Designing an antibody against a formylmethanofuran dehydrogenase subunit

How can one binding surface meet nonpolar side chains, exposed backbone and charges of both signs at once? That is the problem posed by this site on subunit C of molybdenum-containing formylmethanofuran dehydrogenase 1 from Candidatus Thorarchaeota. Nonpolar groups need close-fitting cover, while polar groups need partners to replace the water they lose.

Target sequence: MSRVGVEALLTSGRTLKQGRAMELGKLGPEYLKEVGICEMDKVTLEALGIDEGDTVRVETIHGSVVVMSKIDRRADPGVVFIPCGPYANAVTGSDTEATGMPNFKGVSAQLFAAKGENVPDVKELLKQMVEGT

Starting antibody Fv: VH: QVQLQQPGAELVKPGASVKLSCKASGYTFTDFSMHWVKQRPGRGLEWIGRILPFNDYTKYNEKFKSKATLTVDKPSSTAYMQLSSLTSEDSAVYYCARELSPQIYGMAYWGQGTTLTVSS VL: QAVVTQESALTTSPGETVTLTCRSSTGAITDDDDVNWVQEKPDHLFTGLIGGTSNRVPGVPARFSGSLIGDKAALTITGAQTEDEAIYFCALEDSGLWVFGGGTKLTVL

In silico complex, binder last:
């Protein structure tokens, strides 16, 4: 069965919140909450038929991941952002946790509402990456 | 090594149209918005608009909505601004400038500008 | 529409710290706004310095920093150098639209 998602430019980078969360505990629940998100504008959210806080599946030629949607009031339509970290790595095909200001490379992505799916924990995410998902 | 190459000068007649180019290199063209800015002596800088090559999304300063049209050619990594119905008020230096990043906004990398002269 | 106001001119000396400011006619500049600082040197040479109010463009010397001070945005040059003599523009982003200030001519003597 083929499906057509909402097309988006996927970007990544380090945020201030994830830096603080990493100081509190590497791979802890606060860190994973801060990096397991996909920020997007309201138009993109509406095209997906979801509300802020609902899960979204992000698919690229590099893989697929489920993350929590979050509104970015300043994002352009069709531009989405996943903070650098294990979730972004699953879909960008490169390690994006750079020191300093990260270089912003985009990847073409398809977005899908992920009703009934949860943001994977570390173990589940690593298992998915090994199995090519 | 972001580089934005613009022609140095264009000479056009009143009433005509012109299409100014900005050839980008050193980065993935589709991933960053391209801004256009007008400079006249003594009049400072005026922001014209921006375009995201990924999906052709554009935003214009209201002052320029009927004057300027922004487009891109992805295969050549070139942004274009067409100016229509030229008058002497359109004589200026025009710059393209690339966004800092898709998330952190600001005109970070600038072309050297094209001097447009509208003269009969 | 917003009017963005900058000092018309400032003078400093090599090694001194100088702060340029950027003010909006519509109210305080806050962390919900985006401020861009650009430098113009002779022959129309424009260089972006700061985006997102405080984020240094890659390759820009560390002596340049952007911040908010009170109701204004600020560009601080810590240890000014003679090559910093230039015109400095701020631009303020509001709802996807950018407005430039009039520019500050910085003289380094």
């Amino acid at each position: 069965m083929s499906r057509v998602g909402v097309e988006a430019l996927l970007t990544s980078g380090r945020t201030l919140k994830q830096g603080r969360a990493m100081e509190l505990g590497k791979l802890g629940p606060e860190y994973l909450k801060e990096v397991g998100i996909c920020e997007m504008d309201k138009v993109t959210l509406e095209a997906l038929g979801i509300d802020e806080g609902d899960t979204v599946r992000v698919e690229t030629i590099h893989g697929s991941v489920v993350v929590m949607s979050k509104i970015d009031r300043r994002a352009d339509p069709g531009v989405v952002f996943i903070p650098c970290g294990p979730y972004a790595n699953a879909v960008t095909g490169s390690d994006t946790e750079a020191t300093g200001m990260p270089n912003f490379k985009g990847v073409s992505a398809q977005l899908f509402a992920a009703k009934g799916e949860n943001v994977p924990d570390v173990k589940e995410l690593l298992k998915q990456m090994v199995e090519g998902t | 090594q972001v580089q934005l190459q613009q022609p140095g000068a264009e000479l056009v007649k009143p009433g005509a149209s012109v299409k100014l180019s900005c050839k980008a290199s050193g980065y993935t063209f589709t991933d960053f918005s391209m801004h256009w800015v007008k400079q006249r002596p003594g009049r400072g800088l005026e922001w014209i608009g921006r375009i995201l090559p990924f999906n052709d999304y554009t935003k214009y300063n209201e002052k320029f909505k009927s004057k300027a049209t922004l487009t891109v050619d992805k295969p050549s990594s070139t942004a274009y601004m067409q100016l229509s119905s030229l008058t002497s008020e359109d004589s200026a230096v025009y710059y393209c400038a690339r966004e800092l990043s898709p998330q952190i906004y600001g005109m970070a990398y600038w072309g050297q500008g094209t001097t447009l002269t509208v003269s009969s | 529409q917003a009017v963005v106001t900058q000092e018309s001119a400032l003078t400093t000396s090599p090694g001194e710290t100088v702060t340029l400011t950027c003010r909006s006619s519509t109210g305080a500049i806050t962390d919900d706004d985006d401020v861009n600082w650009v430098q113009e040197k002779p022959d129309h040479l424009f260089t972006g310095l700061i985006g997102g109010t405080s984020n240094r463009v890659p390759g820009v010397p560390a002596r340049f920093s952007g911040s908010l001070i009170g109701d204004k945005a600020a560009l601080t040059i810590t240890g000014a150098q003679t090559e910093d003599e230039a015109i400095y523009f701020c631009a303020l982003e509001d709802s996807g639209l950018w407005v430039f200030g009039g520019g500050t001519k910085l003289t380094v003597l």

All structures and outcomes here are computed predictions, and none has been confirmed by experiment. H: marks the antibody's heavy chain and L: its light chain, while residues without a prefix belong to the target. Numbering is sequential along each chain.

At the start, heavy-chain loops cover strand residues around Leu9 and reach Phe81 and Phe104. Along a charged target loop, H:Arg50 pairs with Asp76, L:Asp32 with Arg73, and L:Asp34 with Arg74. Each step is compared with the reference, the best design so far, beginning with this one.

What happens with H:P102N, in CDR-H3? Result: predicted binding is essentially unchanged, and the reference stays. Proline touches Thr11 and Phe104, whereas asparagine touches Thr11 and Val79. One nonpolar neighbour replaces another, which may explain the even trade.

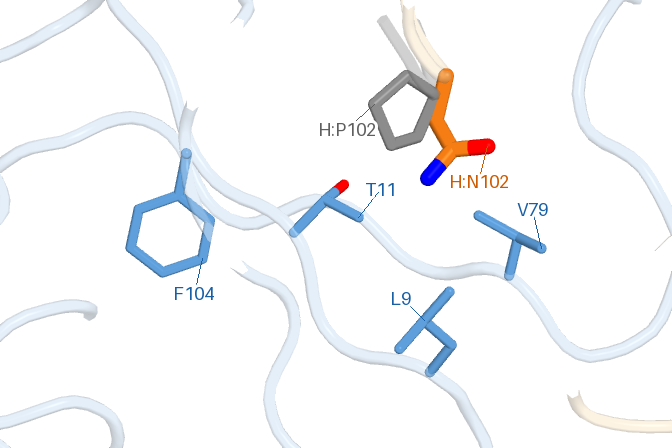
H:P102N near Leu9, Thr11, Val79 and Phe104, with the old side chain gray, the new one orange and target residues blue. Dashes in these pictures mark polar contacts in a single prediction; the discussion ignores those that don't recur across predictions.

What about H:D31E in CDR-H1 with L:L97N in CDR-L3? Result: the modelled interface is about as good as before, and neither change is kept. The longer acid preserves the hydrogen bond to the Gly106 backbone and trades contact with Leu9 for Lys105. Neither residue at L:97 engages the target steadily. Elsewhere, H:Tyr105 loses its hydrogen bond to the Arg74 backbone, at no evident net cost.

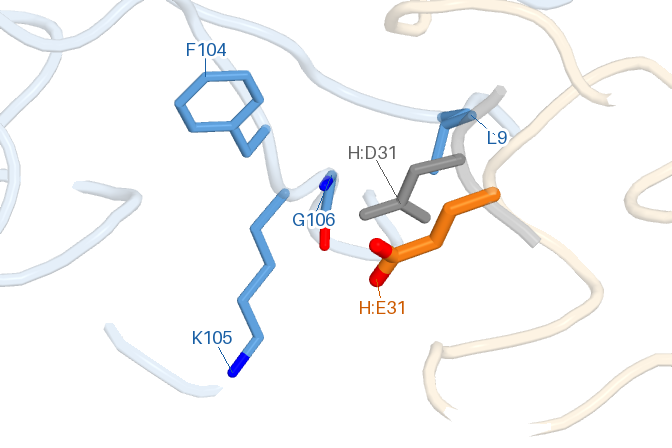
H:D31E beside Leu9, Phe104, Lys105 and Gly106.

How does H:D31N fare alongside H:F54R in CDR-H2? Result: a large predicted loss, so both are dropped. H:Asp31 touches Leu9 and Gly106, and H:Phe54 lies across Glu7, Ala8, Leu9 and Ser108, but the variant cannot be placed reliably. A flexible cation may be poor cover for Ala8 and Leu9, though the two changes cannot be separated.

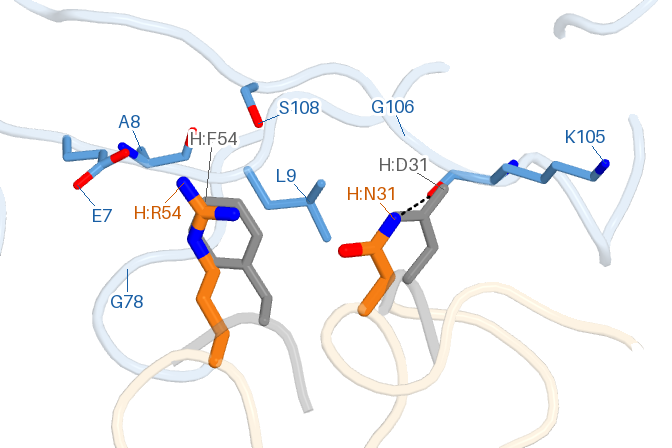
H:F54R and H:D31N with Glu7, Ala8, Leu9, Lys105 and Gly106.

What follows from H:D31G, H:L52Y, H:Y57S and H:S101D? Result: the set is predicted to impair binding severely and is discarded. Its position on the target is uncertain. Glycine and serine remove side-chain surface that met Leu9, Asp76 and Pro77. Aspartate puts charge where serine touched Phe104, and tyrosine adds bulk where leucine grazed Val79. Any of these could contribute.

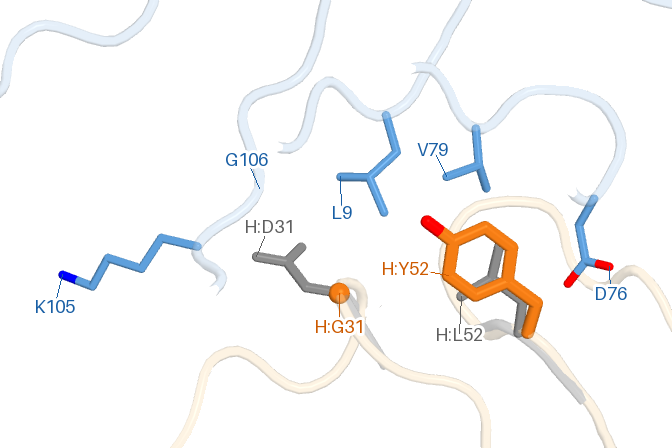
H:D31G and H:L52Y laid onto the earlier design's pose, near Leu9, Val79 and Gly106.

Suppose we combine H:D31I, H:F54Y, H:Y57R and L:D32I in CDR-L1? Result: the modelled interface deteriorates sharply, and the reference stands. No dependable arrangement emerges. Isoleucine at L:32 cannot keep the salt bridge to Arg73, and the groups facing Leu9 and Pro77 change too, so the cause remains open.

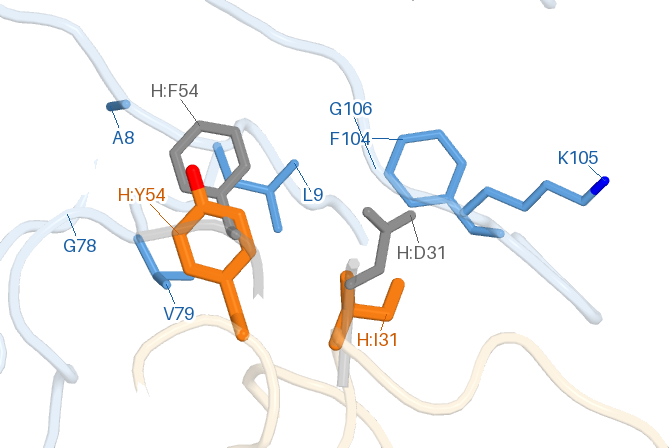
H:F54Y and H:D31I with Ala8, Leu9, Val79 and Gly106.

What if H:F54Y comes with L:D33Y, L:D34Q and L:R56V? Result: this variant is predicted to bind worse and is set aside. H:Tyr54 still covers Ala8 and Leu9 and adds a hydrogen bond to the Ala8 backbone. However, the L:33 backbone hydrogen bond and the L:34 salt bridge to Arg74 give way to glancing contacts, and L:56 loses its faint touch on Met101. Loosening the hold on Arg74 is a plausible cause.

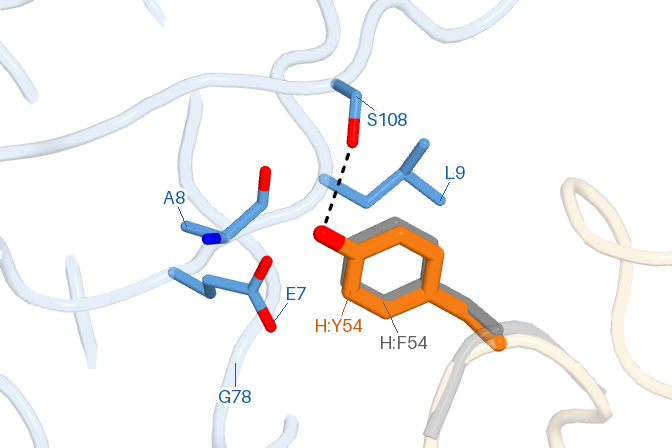
H:F54Y beside Glu7, Ala8, Leu9, Gly78 and Ser108.

What does H:F54I do alone? Result: it is predicted to weaken binding greatly and is not kept. Where phenylalanine spanned Glu7, Ala8, Leu9 and Ser108, the isoleucine variant finds no reliable placement. Both side chains are hydrophobic, so the ring's flat shape and reach probably matter.

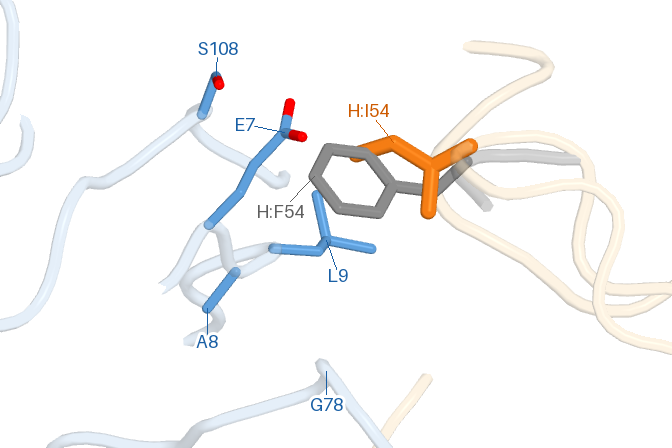
H:F54I laid onto the earlier design's pose, with Glu7, Ala8, Leu9 and Ser108.

And H:F54V alone? Result: another large predicted loss, so phenylalanine stays. Again the complex is poorly defined. Valine branches close to the backbone like isoleucine and is shorter still, which fits the idea that this stretch of strand needs a broad ring.

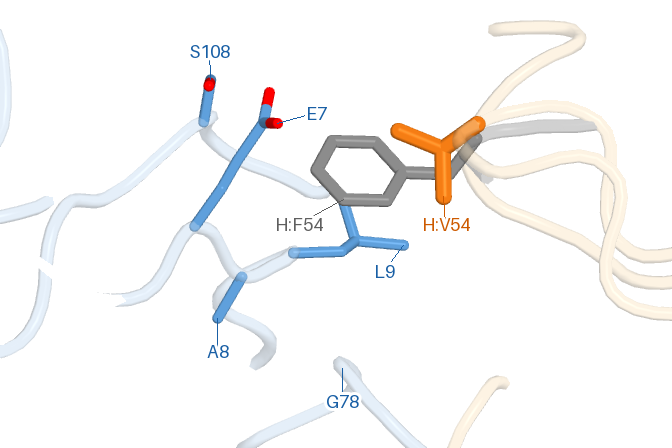
H:F54V laid onto the earlier design's pose, with Glu7, Ala8, Leu9 and Ser108.

How do H:D31Q, H:N55E, H:Q103Y and H:I104L work together? Result: the design is predicted to bind far worse and is dropped. Its new contacts cannot be trusted. H:Asn55 hydrogen-bonds to the Pro77 backbone, and glutamate lacks its side-chain donor while bringing negative charge near Asp76. Tyrosine also enlarges the residue against Phe81. Either might hurt, but no change is isolated.

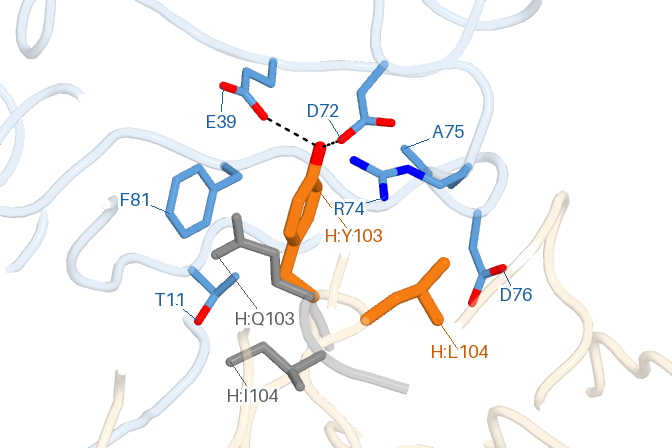
H:Q103Y and H:I104L among Thr11, Glu39, Asp72, Arg74 and Phe81.

What comes of H:D31L, H:F54I, H:S101F and L:D34E? Result: the modelled interface deteriorates greatly, and none is retained. The variant has no convincing fit to the target. H:F54I does comparable damage alone, so we learn little about leucine near Leu9, phenylalanine near Phe104 or glutamate near Arg74.

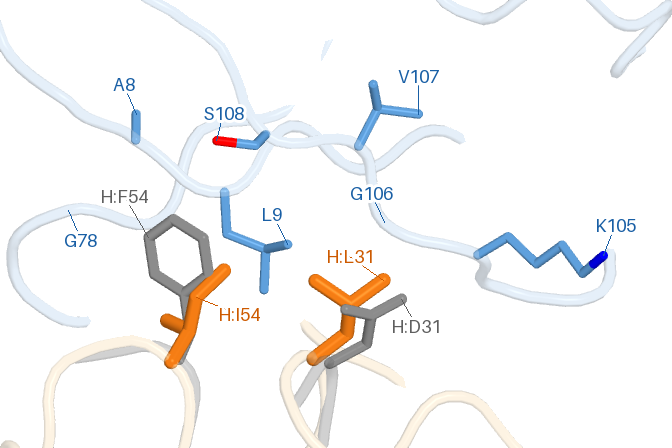
H:F54I and H:D31L laid onto the earlier design's pose, near Ala8, Leu9, Gly106 and Val107.

What about L:D34E by itself? Result: predicted binding holds level, and the reference keeps aspartate. Both acids rest against Arg74 and form a salt bridge with it. The flexible arginine can apparently accommodate an extra methylene in its partner.

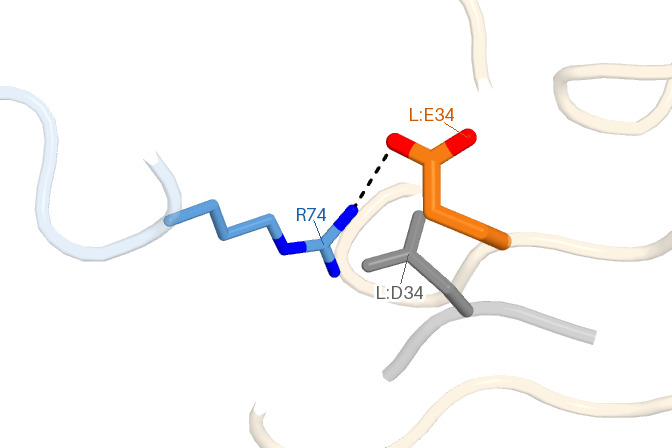
L:D34E beside Arg74.

What if L:D34E joins H:T30A, H:L52Y and H:I104V? Result: a large predicted loss, and the set is discarded. The antibody's placement becomes doubtful. Since L:D34E is neutral alone, suspicion falls on the heavy chain. H:Thr30 only brushes Leu9, H:Leu52 only brushes Val79, and H:Ile104 has no lasting contact, so direct contacts explain little. Crowding by tyrosine at H:52 is possible, as both variants carrying it fare badly.

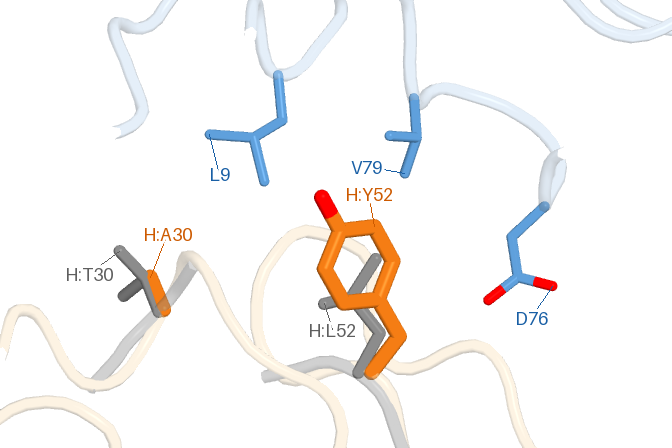
H:L52Y and H:T30A laid onto the earlier design's pose, with Leu9, Asp76 and Val79.

What does H:Q103R do in CDR-H3? Result: it is predicted to improve binding, and this design becomes the reference. Glutamine rests against Phe81. Arginine keeps that contact and adds salt bridges to Glu39 and Asp72. Its long chain seems well suited to lying along the ring while delivering positive charge to the acids.

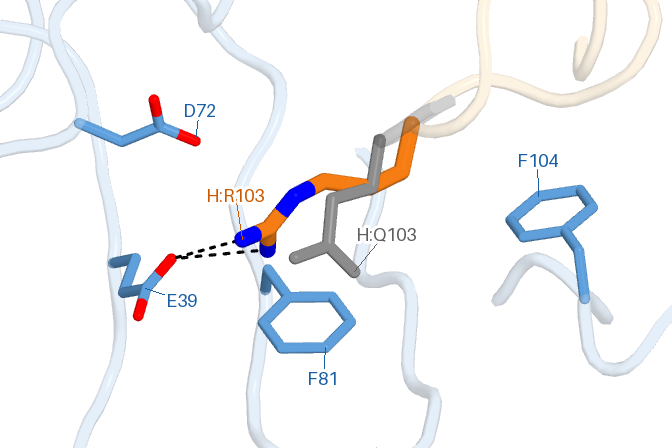
H:Q103R with Glu39, Asp72, Phe81 and Phe104.

On that background, what about H:R50K, H:F54V, H:P102F and L:E93A? Result: they are predicted to weaken binding greatly, so none is carried forward. Lysine preserves the salt bridge to Asp76, and H:Phe102 extends proline's contact with Thr11 to Phe104 and Lys105. L:93 has no steady partner either way. H:Val54, however, loses the ring's contacts with Glu7, Ala8 and Leu9, a likely cause given its earlier effect alone.

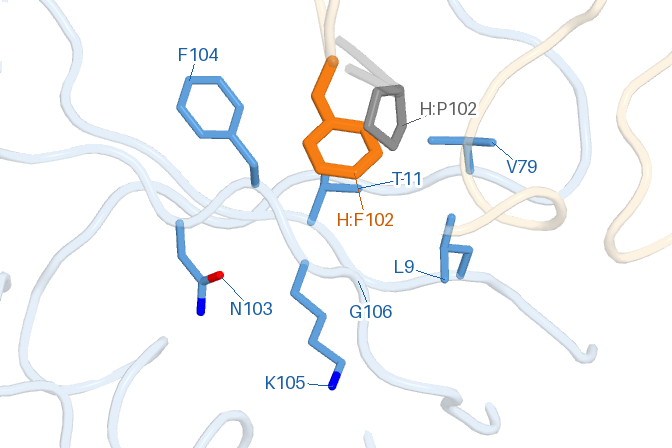
H:P102F near Thr11, Asn103, Phe104 and Lys105.

How does H:D31F fare with H:Y105R? Result: the modelled interface improves, and both enter the reference. H:Asp31 had been touching only Gly106, while phenylalanine also covers Leu9 and Val107, a sensible match of nonpolar surfaces. H:Tyr105 had been skimming Arg74 and Ala75, while arginine hydrogen-bonds to the Arg74 backbone and pairs with Asp76. H:Phe32 also gains contact with Thr99, and H:Leu100 with Met101. Both changes look useful, but their shares are unknown.

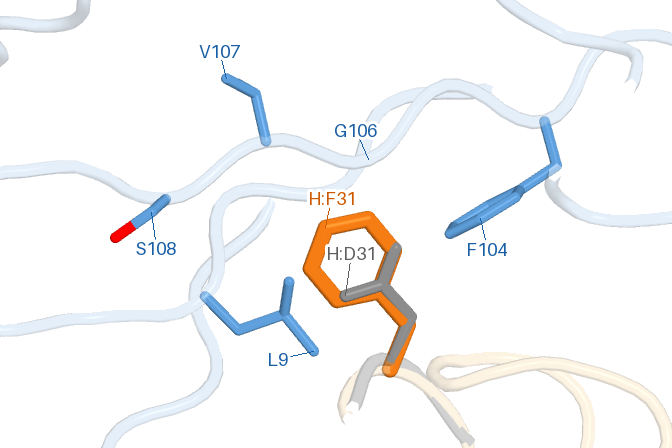
H:D31F beside Leu9, Phe104, Gly106 and Val107.

What happens with H:F32N, H:Y57F, L:D33N and L:G96K? Result: a predicted gain, and the reference takes up all of them. L:Lys96 hydrogen-bonds to the Ala75 backbone, where glycine had no stable contact. H:Phe57 covers Asp76 and Pro77 as tyrosine did, L:Asn33 still only grazes Arg74, and H:Asn32 gives up Thr99.

The antibody also shifts. H:Pro102 moves from Thr11 to Lys105, H:Phe54 leaves Ser108, H:Leu100 leaves Met101, and H:Arg105 comes close to the like charge of Arg74. The new hydrogen bond may help, but these mixed contacts do not fully explain the gain.

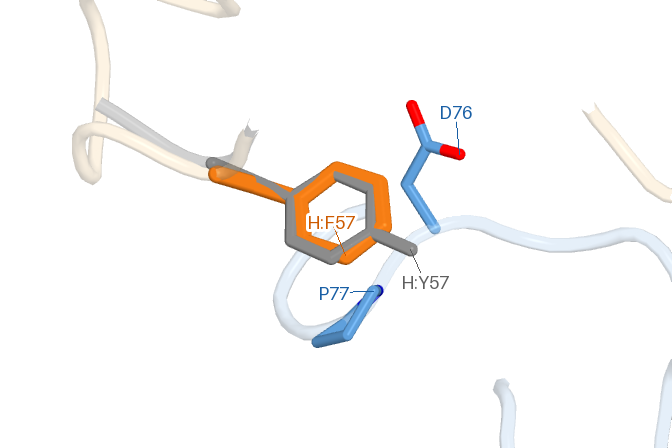
H:Y57F beside Asp76 and Pro77.

That design is the best overall, with a confidently modelled interface and far better predicted binding than the start. It carries H:D31F, H:F32N, H:Y57F, H:Q103R, H:Y105R, L:D33N and L:G96K.

Final antibody Fv: VH: QVQLQQPGAELVKPGASVKLSCKASGYTFTFNSMHWVKQRPGRGLEWIGRILPFNDFTKYNEKFKSKATLTVDKPSSTAYMQLSSLTSEDSAVYYCARELSPRIRGMAYWGQGTTLTVSS VL: QAVVTQESALTTSPGETVTLTCRSSTGAITDDNDVNWVQEKPDHLFTGLIGGTSNRVPGVPARFSGSLIGDKAALTITGAQTEDEAIYFCALEDSKLWVFGGGTKLTVL

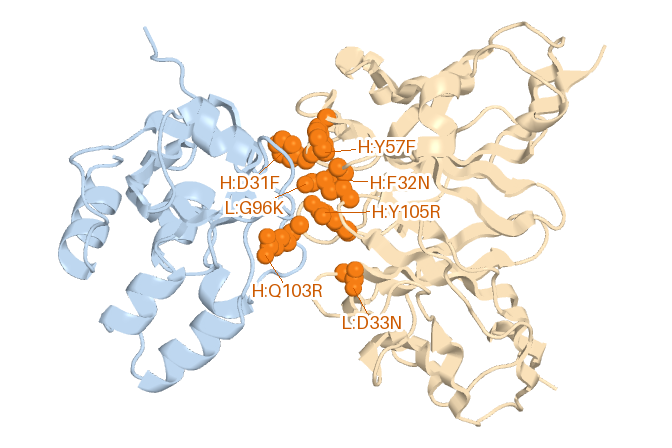
The final complex, with the target pale blue, the antibody pale orange and side chains that differ from the start as orange spheres.

So what does this target want? The predictions favor aromatic cover around Leu9, with H:Phe54 over Ala8 and Leu9 and H:Phe31 over Leu9, Gly106 and Val107. The evidence is strongest for H:54. A ring at H:57 covers Asp76 and Pro77 and appears not to need a hydroxyl. Arginine is favored at H:103 beside Phe81, although its salt bridges to Glu39 and Asp72 do not persist in the final model.

Along the charged loop, the predictions favor matching each group. H:Arg50 and H:Arg105 pair with Asp76, while L:Asp34 and L:Glu93 pair with Arg74, and either acid serves at L:34. H:Asn55, H:Arg105 and L:Lys96 hydrogen-bond to the backbone of Pro77, Arg74 and Ala75 respectively, and the L:Asp32 backbone bonds to Arg74.

Above all, the predictions argue against isoleucine or valine at H:54. They also suggest caution over adding bulk at H:52 or removing the acid at L:34, though those changes were seen only in combination with others.